Scientist: How does a binder grip a surface where acidic and basic side chains lie side by side, among prolines and small nonpolar patches? That is the problem at this site on a 2Fe-2S ferredoxin from Pseudomonadota. The binder is a nanobody, numbered sequentially along the chain, as is the target.

The target sequence is: MPTITFITAEGKEHAVTAEIGRSVMEIALEKSIPGVVAECNGSAACATCHCYFDPAFVEAIGPIGEHESDMLDFTASPRRPESRLSCQIRVADALHGMTVRIPAVQ

The starting nanobody is: QVQLVESGGGLVQAGGSLRLSCAASRSLSIFDVVGWYRQAPGKQRELVADIDDDGSTMYADSVKGRFTIARDNAKNTAYLQMNSLKPEDTAVYYCNAVRYGERPRALWGQGTQVTVSS

Predicted structure:
């Protein structure tokens, strides 16, 4: 199972093993990672699961969809090129070693 | 295709400084994010710092306040200024450039060795 490392806004690292096929948001919630909120339960109808994803994994993560991109303009933390809604990113073997930075505010 | 070539690595005493350069063979401005990663023997590659096309930066906590990333699109070069170096900074440092969009791409340099002696 891939290892994903969540980095909180305070800089604390939480390395977890992640079940393939689950969303990154679901893994963060199951492991009680501080700072991840999921007000829409992963529907992508709100922007409360925003995280910064390691740019090195851009090919494995794949392109952003138009709806997700529109929602990212409304995140509480600044949008960056590496911003994604964590509910939209599925765990796969290709994501092993990825770091995910959690914004200070959701 | 664009190629990335790192330079500026070497051996330095603890507390010293090095400046790494990453030269792109073509326009660096086509990339949304340029960054530096490092990998020590037997460890996973980790992000050190990155900078987007607006100049916004991110740093690993282990390097905050000691390292500075800069991007000079006019020279097609990115830089990593490394100050107050520690033995734990010893690694191969890789430049990385990322373009998002319909066909996301990540490009890597060959790496440059940085060794910090105690």
């Amino acid at each position: 199972m891939p290892t994903i490392t969540f980095i909180t806004a305070e800089g604390k690292e939480h390395a977890v093993t992640a079940e393939i096929g689950r969303s990154v948001m679901e893994i963060a919630l199951e492991k009680s990672i501080p700072g991840v909120v999921a007000e829409c339960n992963g529907s992508a109808a709100c922007a409360t699961c925003h995280c910064y994803f390691d740019p090195a994994f851009v090919e494995a993560i794949g392109p952003i969809g138009e709806h997700e991109s529109d929602m990212l303009d409304f995140t509480a933390s600044p949008r960056r090129p590496e911003s994604r809604l964590s509910c939209q990113i599925r765990v796969a073997d290709a994501l092993h070693g990825m770091t995910v930075r959690i914004p200070a505010v959701q | 295709q664009v190629q990335l070539v790192e330079s500026g690595g070497g051996l330095v005493q603890a507390g010293g400084s090095l400046r790494l350069s990453c030269a792109a063979s073509r326009s660096l401005s086509i990339f949304d994010v340029v960054g530096w990663y490092r990998q020590a023997p037997g460890k996973q590659r980790e992000l050190v710092a990155d900078i987007d096309d607006d100049g916004s930066t991110m740093y690993a906590d282990s390097v905050k306040g000691r390292f500075t990333i800069a991007r000079d699109n006019a020279k097609n070069t990115a830089y990593l200024q490394m100050n107050s170096l520690k033995p734990e900074d010893t690694a191969v440092y890789y430049c990385n450039a990322v373009r998002y969009g319909e066909r996301p791409r990540a490009l890597w340099g060959q790496g440059t060795q940085v060794t910090v002696s105690s």

Colleague: Every structure and outcome here is computed, not measured. At the start, the nanobody's CDR2 faces the target's Arg80, while CDR3 lies across the target's Pro55, Val58 and Glu59. Each design is compared with the incumbent, the best so far.

Scientist: Does M58F, in CDR2, make a better binder than the starting design?

Colleague: No, it is predicted to be poorer. The binder's Met58 rests against the target's Arg80 and Arg101. A rigid ring may fit less easily in these surroundings, but the variant has no reliable pose to confirm that.

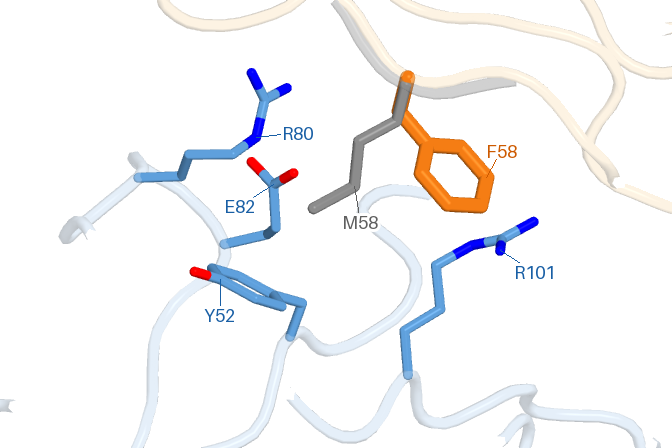
M58F laid onto the earlier design's pose near target Arg80 and Arg101, with the old side chain gray, the new one orange and target residues blue. These views use one predicted model apiece and draw its polar contacts as dashes; the text counts only contacts that most of the models share.

Scientist: How does S56P, in the same loop, bind by comparison?

Colleague: More weakly, in the prediction. The binder's Ser56 hydrogen-bonds to the target's Arg80. Proline has no hydroxyl and constrains the backbone. Either could matter, though its placement is uncertain.

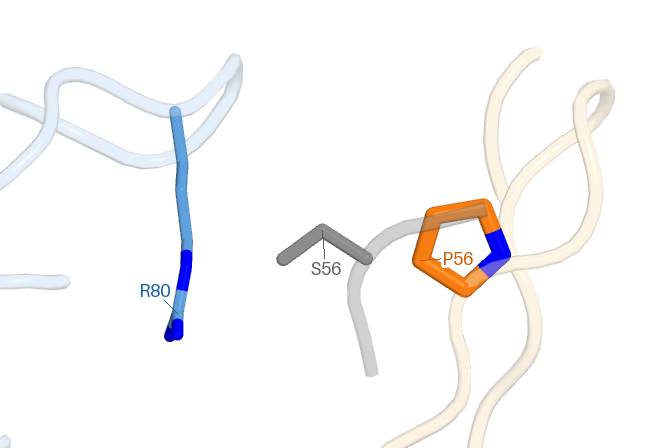
S56P beside target Arg80.

Scientist: Do V98I and A106P together, in CDR3, gain or lose affinity?

Colleague: They lose predicted affinity. The binder's Val98 sits against the target's Pro55 and Val58, and its Ala106 makes a backbone hydrogen bond to the target's Glu59. Isoleucine adds bulk and proline removes a backbone NH, but no dependable pose emerges and neither mutation can be singled out.

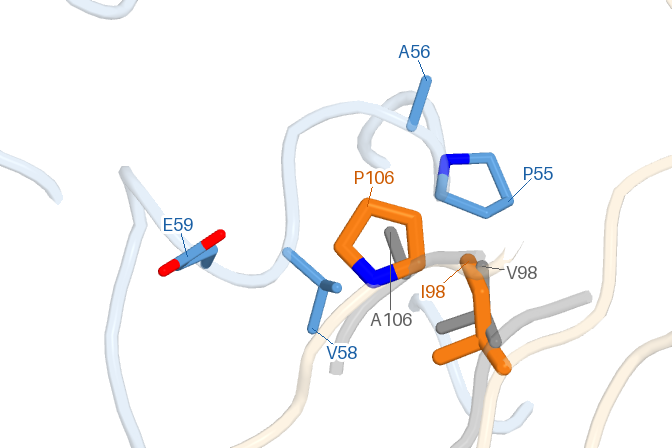
V98I and A106P near target Pro55, Val58 and Glu59.

Scientist: Is the design with Y100F and E102T, also in CDR3, a better binder?

Colleague: No, it is computed to be poorer. The binder's Tyr100 contacts the target's Val58, Pro81 and Glu82, while its Glu102 only grazes the target's Pro63. The design gives up a hydroxyl and a charge together, and its uncertain pose leaves the cause open.

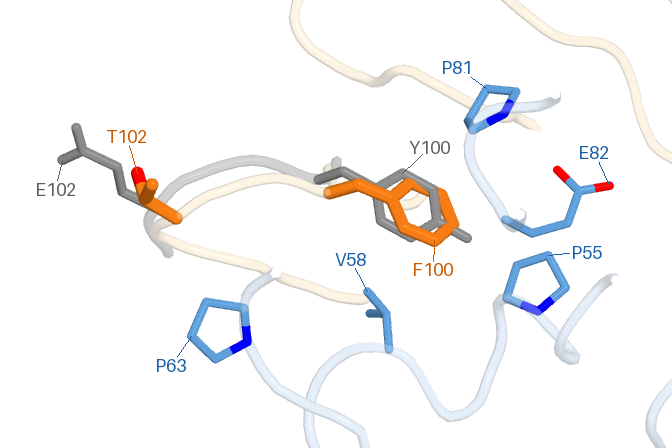
Y100F and E102T near target Val58, Pro63, Pro81 and Glu82.

Scientist: How does the CDR3 mutation R105Y compare?

Colleague: It is predicted to bind far more tightly, and becomes the incumbent. The binder's Arg105 merely brushes the target's Val58 and Glu59, with no salt bridge. Tyrosine settles against that glutamate, probably offering a broader, less mobile surface.

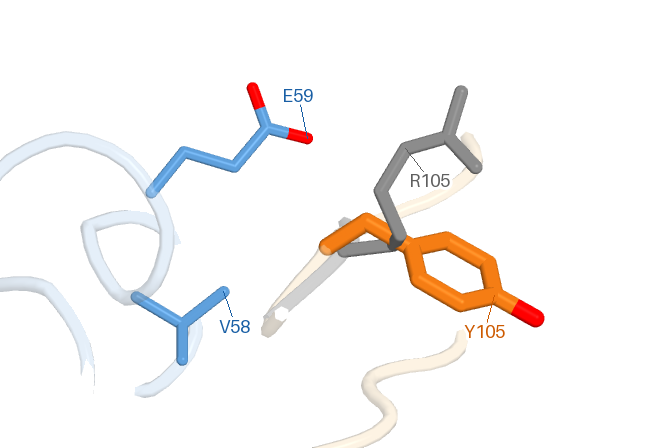
R105Y beside target Val58 and Glu59.

Scientist: Does adding T57S in CDR2 and Y100W in CDR3 gain or lose affinity?

Colleague: It loses a great deal of predicted affinity. The binder's Thr57 hardly reaches the target's Arg80, whereas its Tyr100 lies among the target's Val58, Pro81 and Glu82. Tryptophan may be too large there, but the pose is unreliable and the serine could contribute.

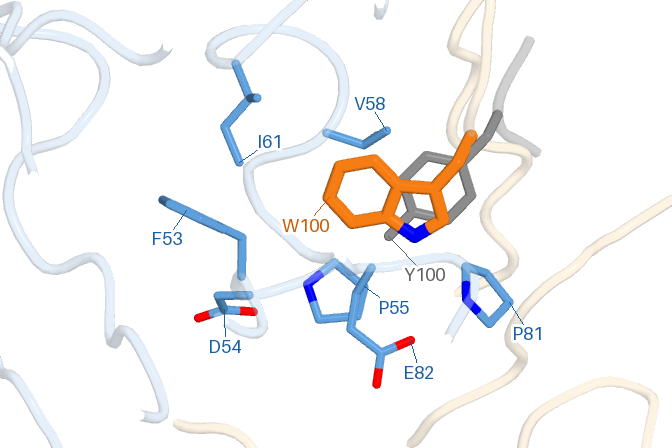
Y100W near target Val58, Pro81 and Glu82.

Scientist: Does D50E, in CDR2, make a better binder?

Colleague: No, a far poorer one is predicted. Like the aspartate, glutamate forms a salt bridge with the target's Arg80 while lying near the like-charged Glu82. The binder's Ser56 loses its hydrogen bond to that arginine. The longer acid may disturb the loop without relieving the repulsion.

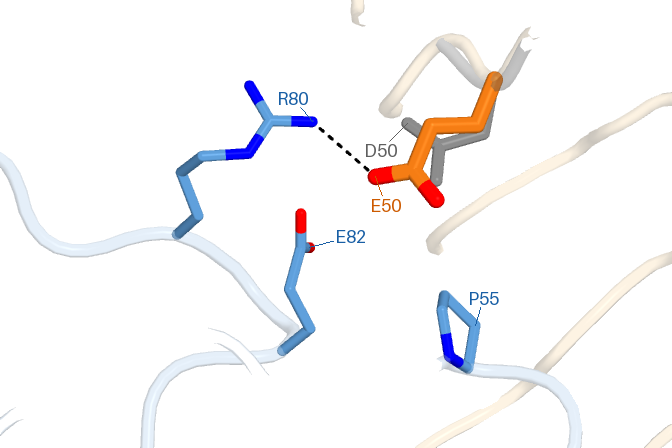
D50E near target Arg80 and Glu82.

Scientist: How does Y105N bind relative to the incumbent?

Colleague: More weakly, as modelled. Asparagine still touches the target's Glu59, so contact alone does not explain the difference. Since arginine also does worse here, I infer that the ring's broad face matters.

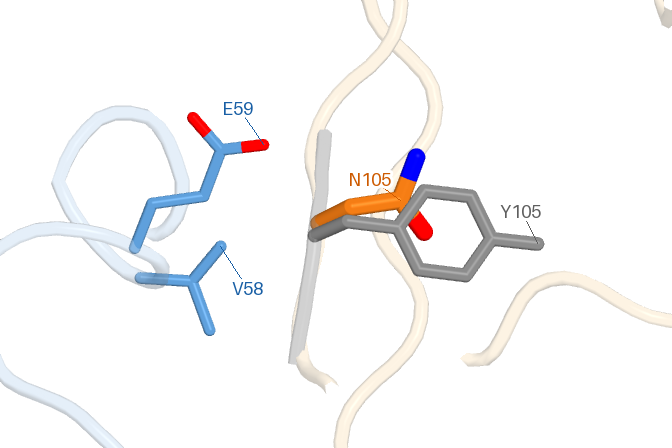
Y105N beside target Val58 and Glu59.

Scientist: Does D50Y gain or lose affinity?

Colleague: It gains predicted affinity and is carried forward. This position gives up its salt bridge to the target's Arg80, and the binder's Ser56 loses its hydrogen bond there. In exchange, tyrosine lies against the target's Pro55 and Glu82 and hydrogen-bonds to the latter. Replacing a repelled acid with a neutral partner seems worth the price.

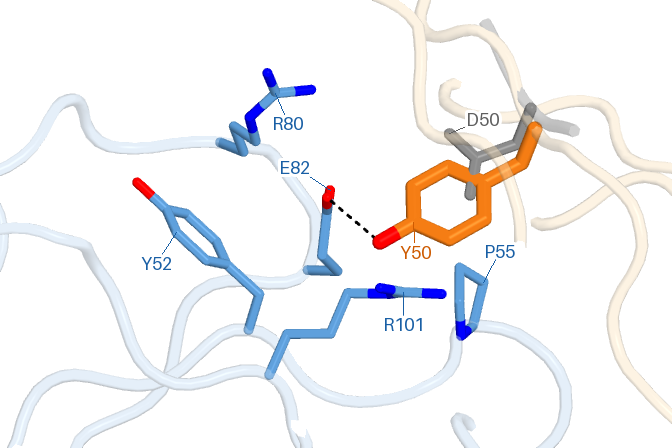
D50Y among target Pro55, Arg80, Glu82 and Arg101.

Scientist: Is a design combining D52Y and M58F, both in CDR2, a better binder?

Colleague: Yes, it is predicted to be better, and it takes over. The binder's Asp52 touches the target's Pro81; tyrosine spans Arg80, Pro81 and Glu82 and hydrogen-bonds to Glu82 and Arg101. The binder's Phe58 keeps methionine's contact with the target's Arg101 and adds Ile7. The binder's Tyr50 also gains a hydrogen bond to that arginine, and its Asp54 a salt bridge to the target's Arg80. M58F alone fared worse in the starting design, so its effect may depend on its neighbors, or the tyrosine may outweigh it.

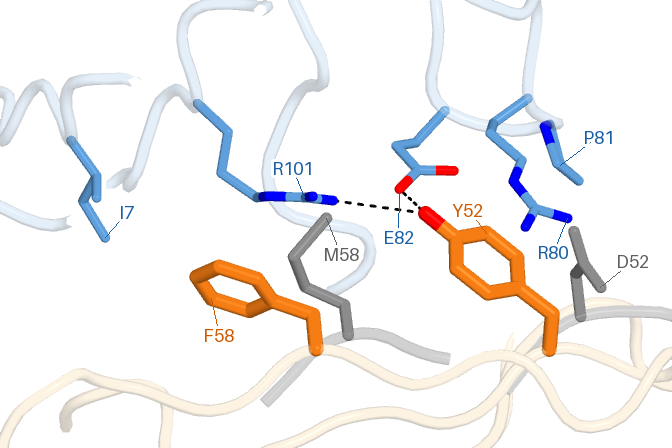
D52Y and M58F near target Ile7, Arg80, Glu82 and Arg101.

Scientist: How does Y52E with E102Q compare?

Colleague: It is expected to bind more weakly. The binder's Glu52 forms a salt bridge with the target's Arg80, but loses tyrosine's hydrogen bonds and puts a negative charge near the target's Glu82. The binder's Gln102 skims the target's Pro63 just as glutamate does, so Y52E is the likelier cause, though it is not isolated.

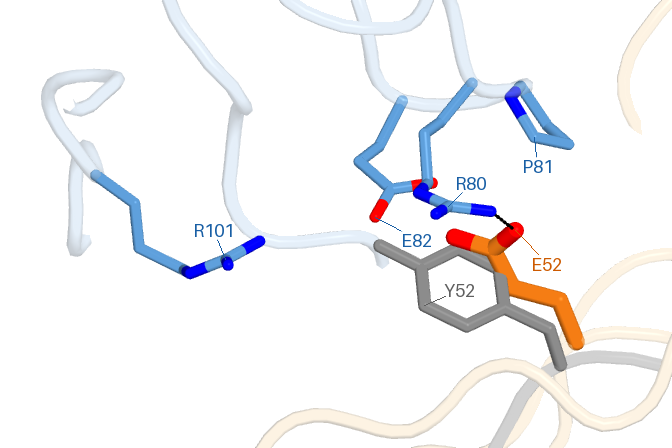
Y52E near target Arg80, Glu82 and Arg101.

Scientist: Do S56V and V98Y gain or lose affinity?

Colleague: They lose heavily in predicted affinity. The binder's Ser56 now scarcely meets the target's Arg80, while its Val98 still nestles against the target's Pro55 and Val58. A ring could crowd that spot, but with both mutations present and no trustworthy pose, that is conjecture.

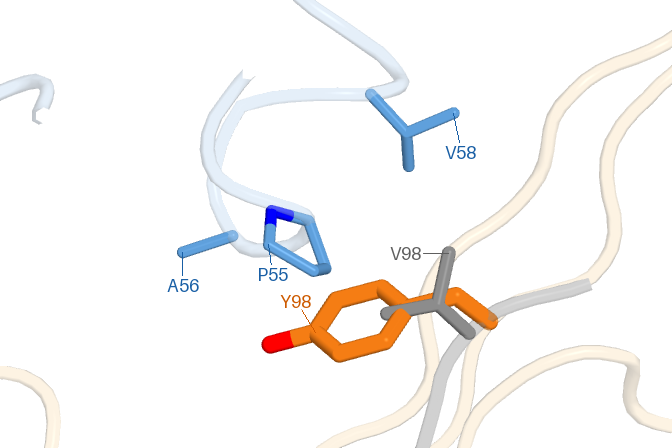
V98Y near target Pro55, Ala56 and Val58.

Scientist: Does V33I in CDR1, together with S56D, make a better binder?

Colleague: Yes, by prediction, and both mutations are kept. The binder's Ile33 retains valine's contact with the target's Pro55 and reaches Glu82 as well, while framework Leu47 comes against the target's Thr99. The binder's Asp56, like serine, only grazes the target's Arg80. Fuller packing or longer-range charge attraction could each contribute.

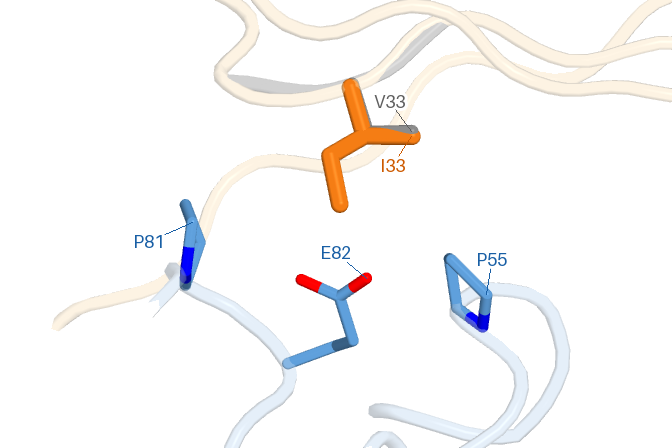
V33I beside target Pro55, Pro81 and Glu82.

Scientist: How does the design bind with Y52D and F58M?

Colleague: More weakly, the prediction says. The binder's Asp52 makes a salt bridge with the target's Arg80 but lacks tyrosine's hydrogen bonds to Glu82 and Arg101. The binder's Met58 misses the target's Ile7, and its Tyr50 loses the bond to the target's Arg101. The salt bridge apparently cannot repay these combined losses.

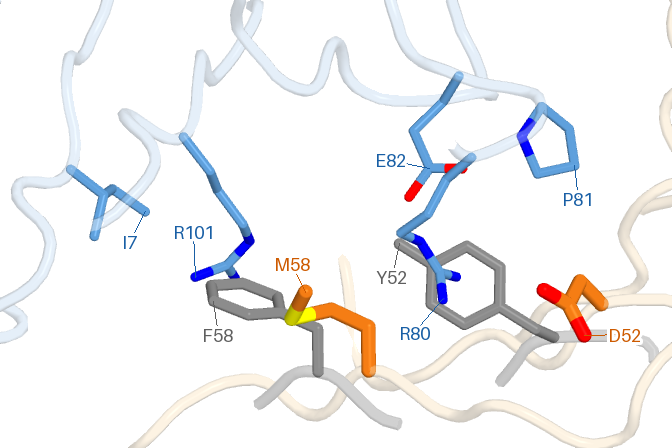
Y52D and F58M near target Ile7, Arg80, Glu82 and Arg101.

Scientist: Does A106S gain or lose affinity?

Colleague: Neither, as computed, so the incumbent stays. Serine keeps the hydrogen bond to the target's Glu59. That bond uses the binder's backbone, which may explain why either small side chain serves.

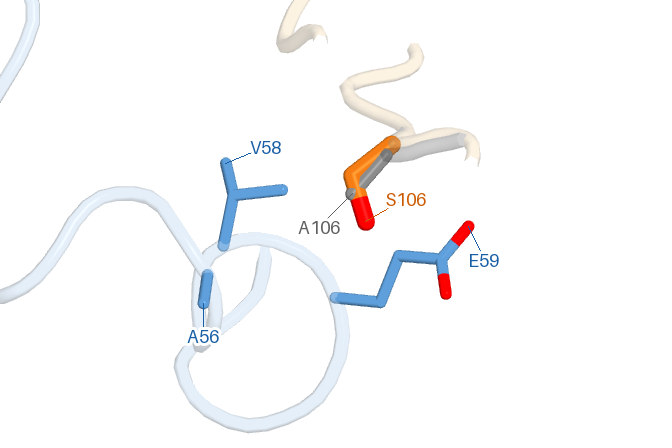
A106S near target Ala56, Val58 and Glu59.

Scientist: Does F58L make a better binder?

Colleague: No, the two are predicted to be on par, and phenylalanine stays. Leucine still contacts the target's Arg101 but not Ile7, and the binder's Tyr52 loses its hydrogen bond to that arginine. Neither lost contact seems essential.

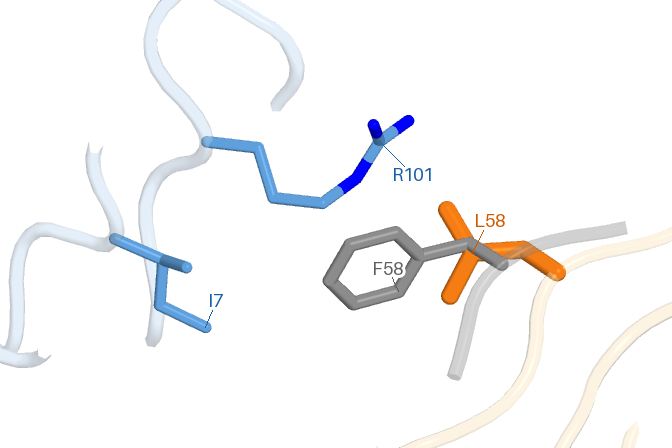
F58L near target Ile7 and Arg101.

Scientist: How does the CDR3 pair N96G and G101F compare?

Colleague: It is modelled as binding about as well as the incumbent, which remains. The binder's Asn96 and Gly101 only brush the target's Ala56 and Pro63, respectively, and neither replacement makes a lasting contact. Both positions look peripheral in this design.

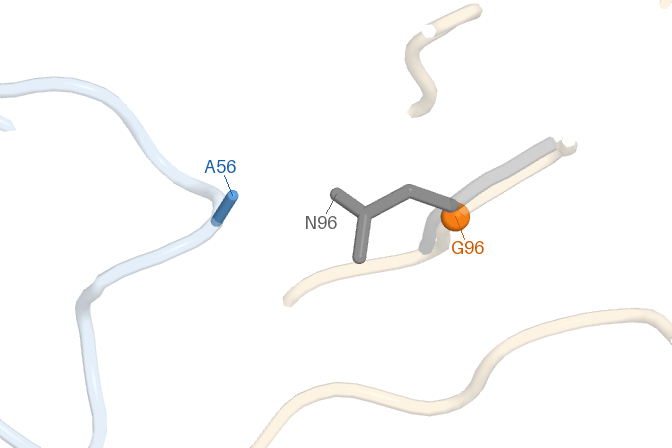
N96G near target Ala56.

Scientist: Do Y50D and Y52D together gain or lose affinity?

Colleague: They lose much predicted affinity. Both aspartates form salt bridges with the target's Arg80, but the tyrosines' hydrogen bonds to its Glu82 and Arg101 vanish, and the binder's Asp50 again sits near that glutamate. The pose shifts, and framework Gln44 loses hold of the target's His96. The rings probably help seat the whole nanobody.

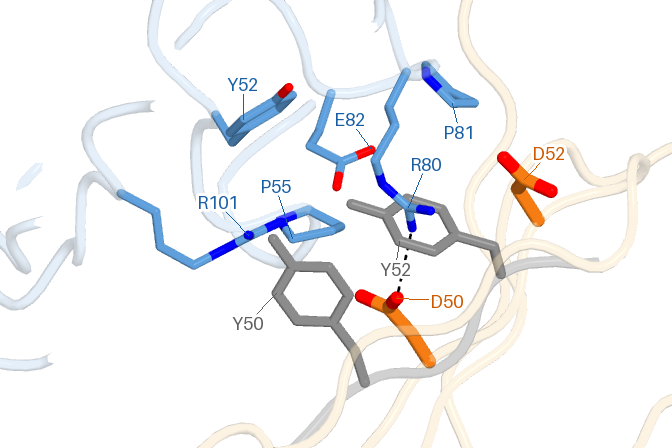
Y50D and Y52D near target Arg80, Glu82 and Arg101.

Scientist: Does N96F make a better binder?

Colleague: No, it is predicted to be poorer. Where asparagine just skims the target's Ala56, phenylalanine presses against Pro55, and framework Tyr37 loses its hydrogen bond to the backbone of the target's Ala56. The added bulk seems to cost more than its new contact earns.

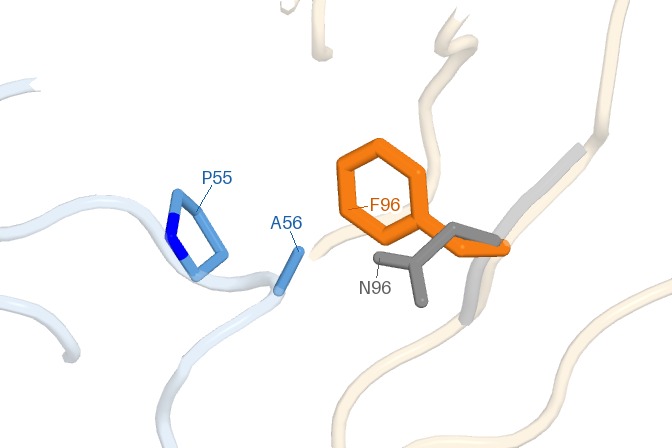
N96F beside target Pro55 and Ala56.

Scientist: Which design is best overall?

Colleague: The one carrying V33I, D50Y, D52Y, S56D, M58F and R105Y. It is predicted to bind far better than the start, with a confidently modelled interface.

Its sequence is: QVQLVESGGGLVQAGGSLRLSCAASRSLSIFDIVGWYRQAPGKQRELVAYIYDDGDTFYADSVKGRFTIARDNAKNTAYLQMNSLKPEDTAVYYCNAVRYGERPYALWGQGTQVTVSS

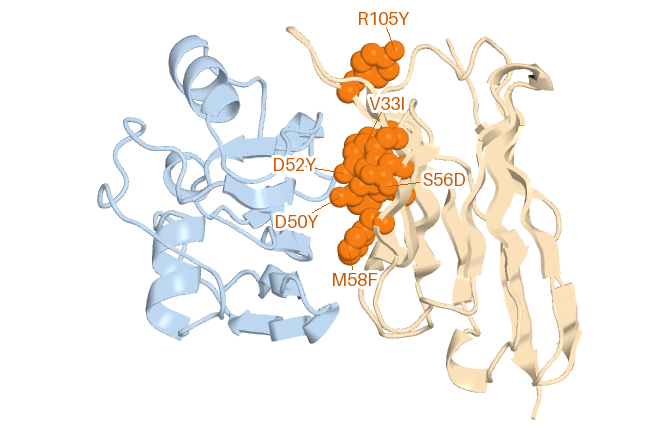
The final complex, with the target pale blue, the binder pale orange and side chains that differ from the start shown as orange spheres.

Scientist: What does this target want from a binder?

Colleague: The predictions favor tyrosines at binder positions 50 and 52, where rings cover the target's surface around Pro55 and Pro81 and hydroxyls can bond to both Glu82 and Arg101. Acids there fare worse despite salt bridges to the target's Arg80, a residue the binder's Asp54 can serve instead. They also favor tyrosine at binder position 105, against the target's Glu59.

The best design also has Ile33, Val98 and Tyr100 along the target's Pro55, Val58 and Glu82, and Asp56 near the target's Arg80, though these positions are varied here mostly in pairs. Its framework Tyr37, Gln44 and Trp108 hold the target's Asp54, His96 and Ala56, respectively. Binder position 58 accepts phenylalanine or leucine once the tyrosines are present, and position 106 accepts alanine or serine.

The predictions argue against binder acids near the target's Glu82, proline at binder position 56 and a bulky ring at 96, and more tentatively against larger side chains at 98 and 100.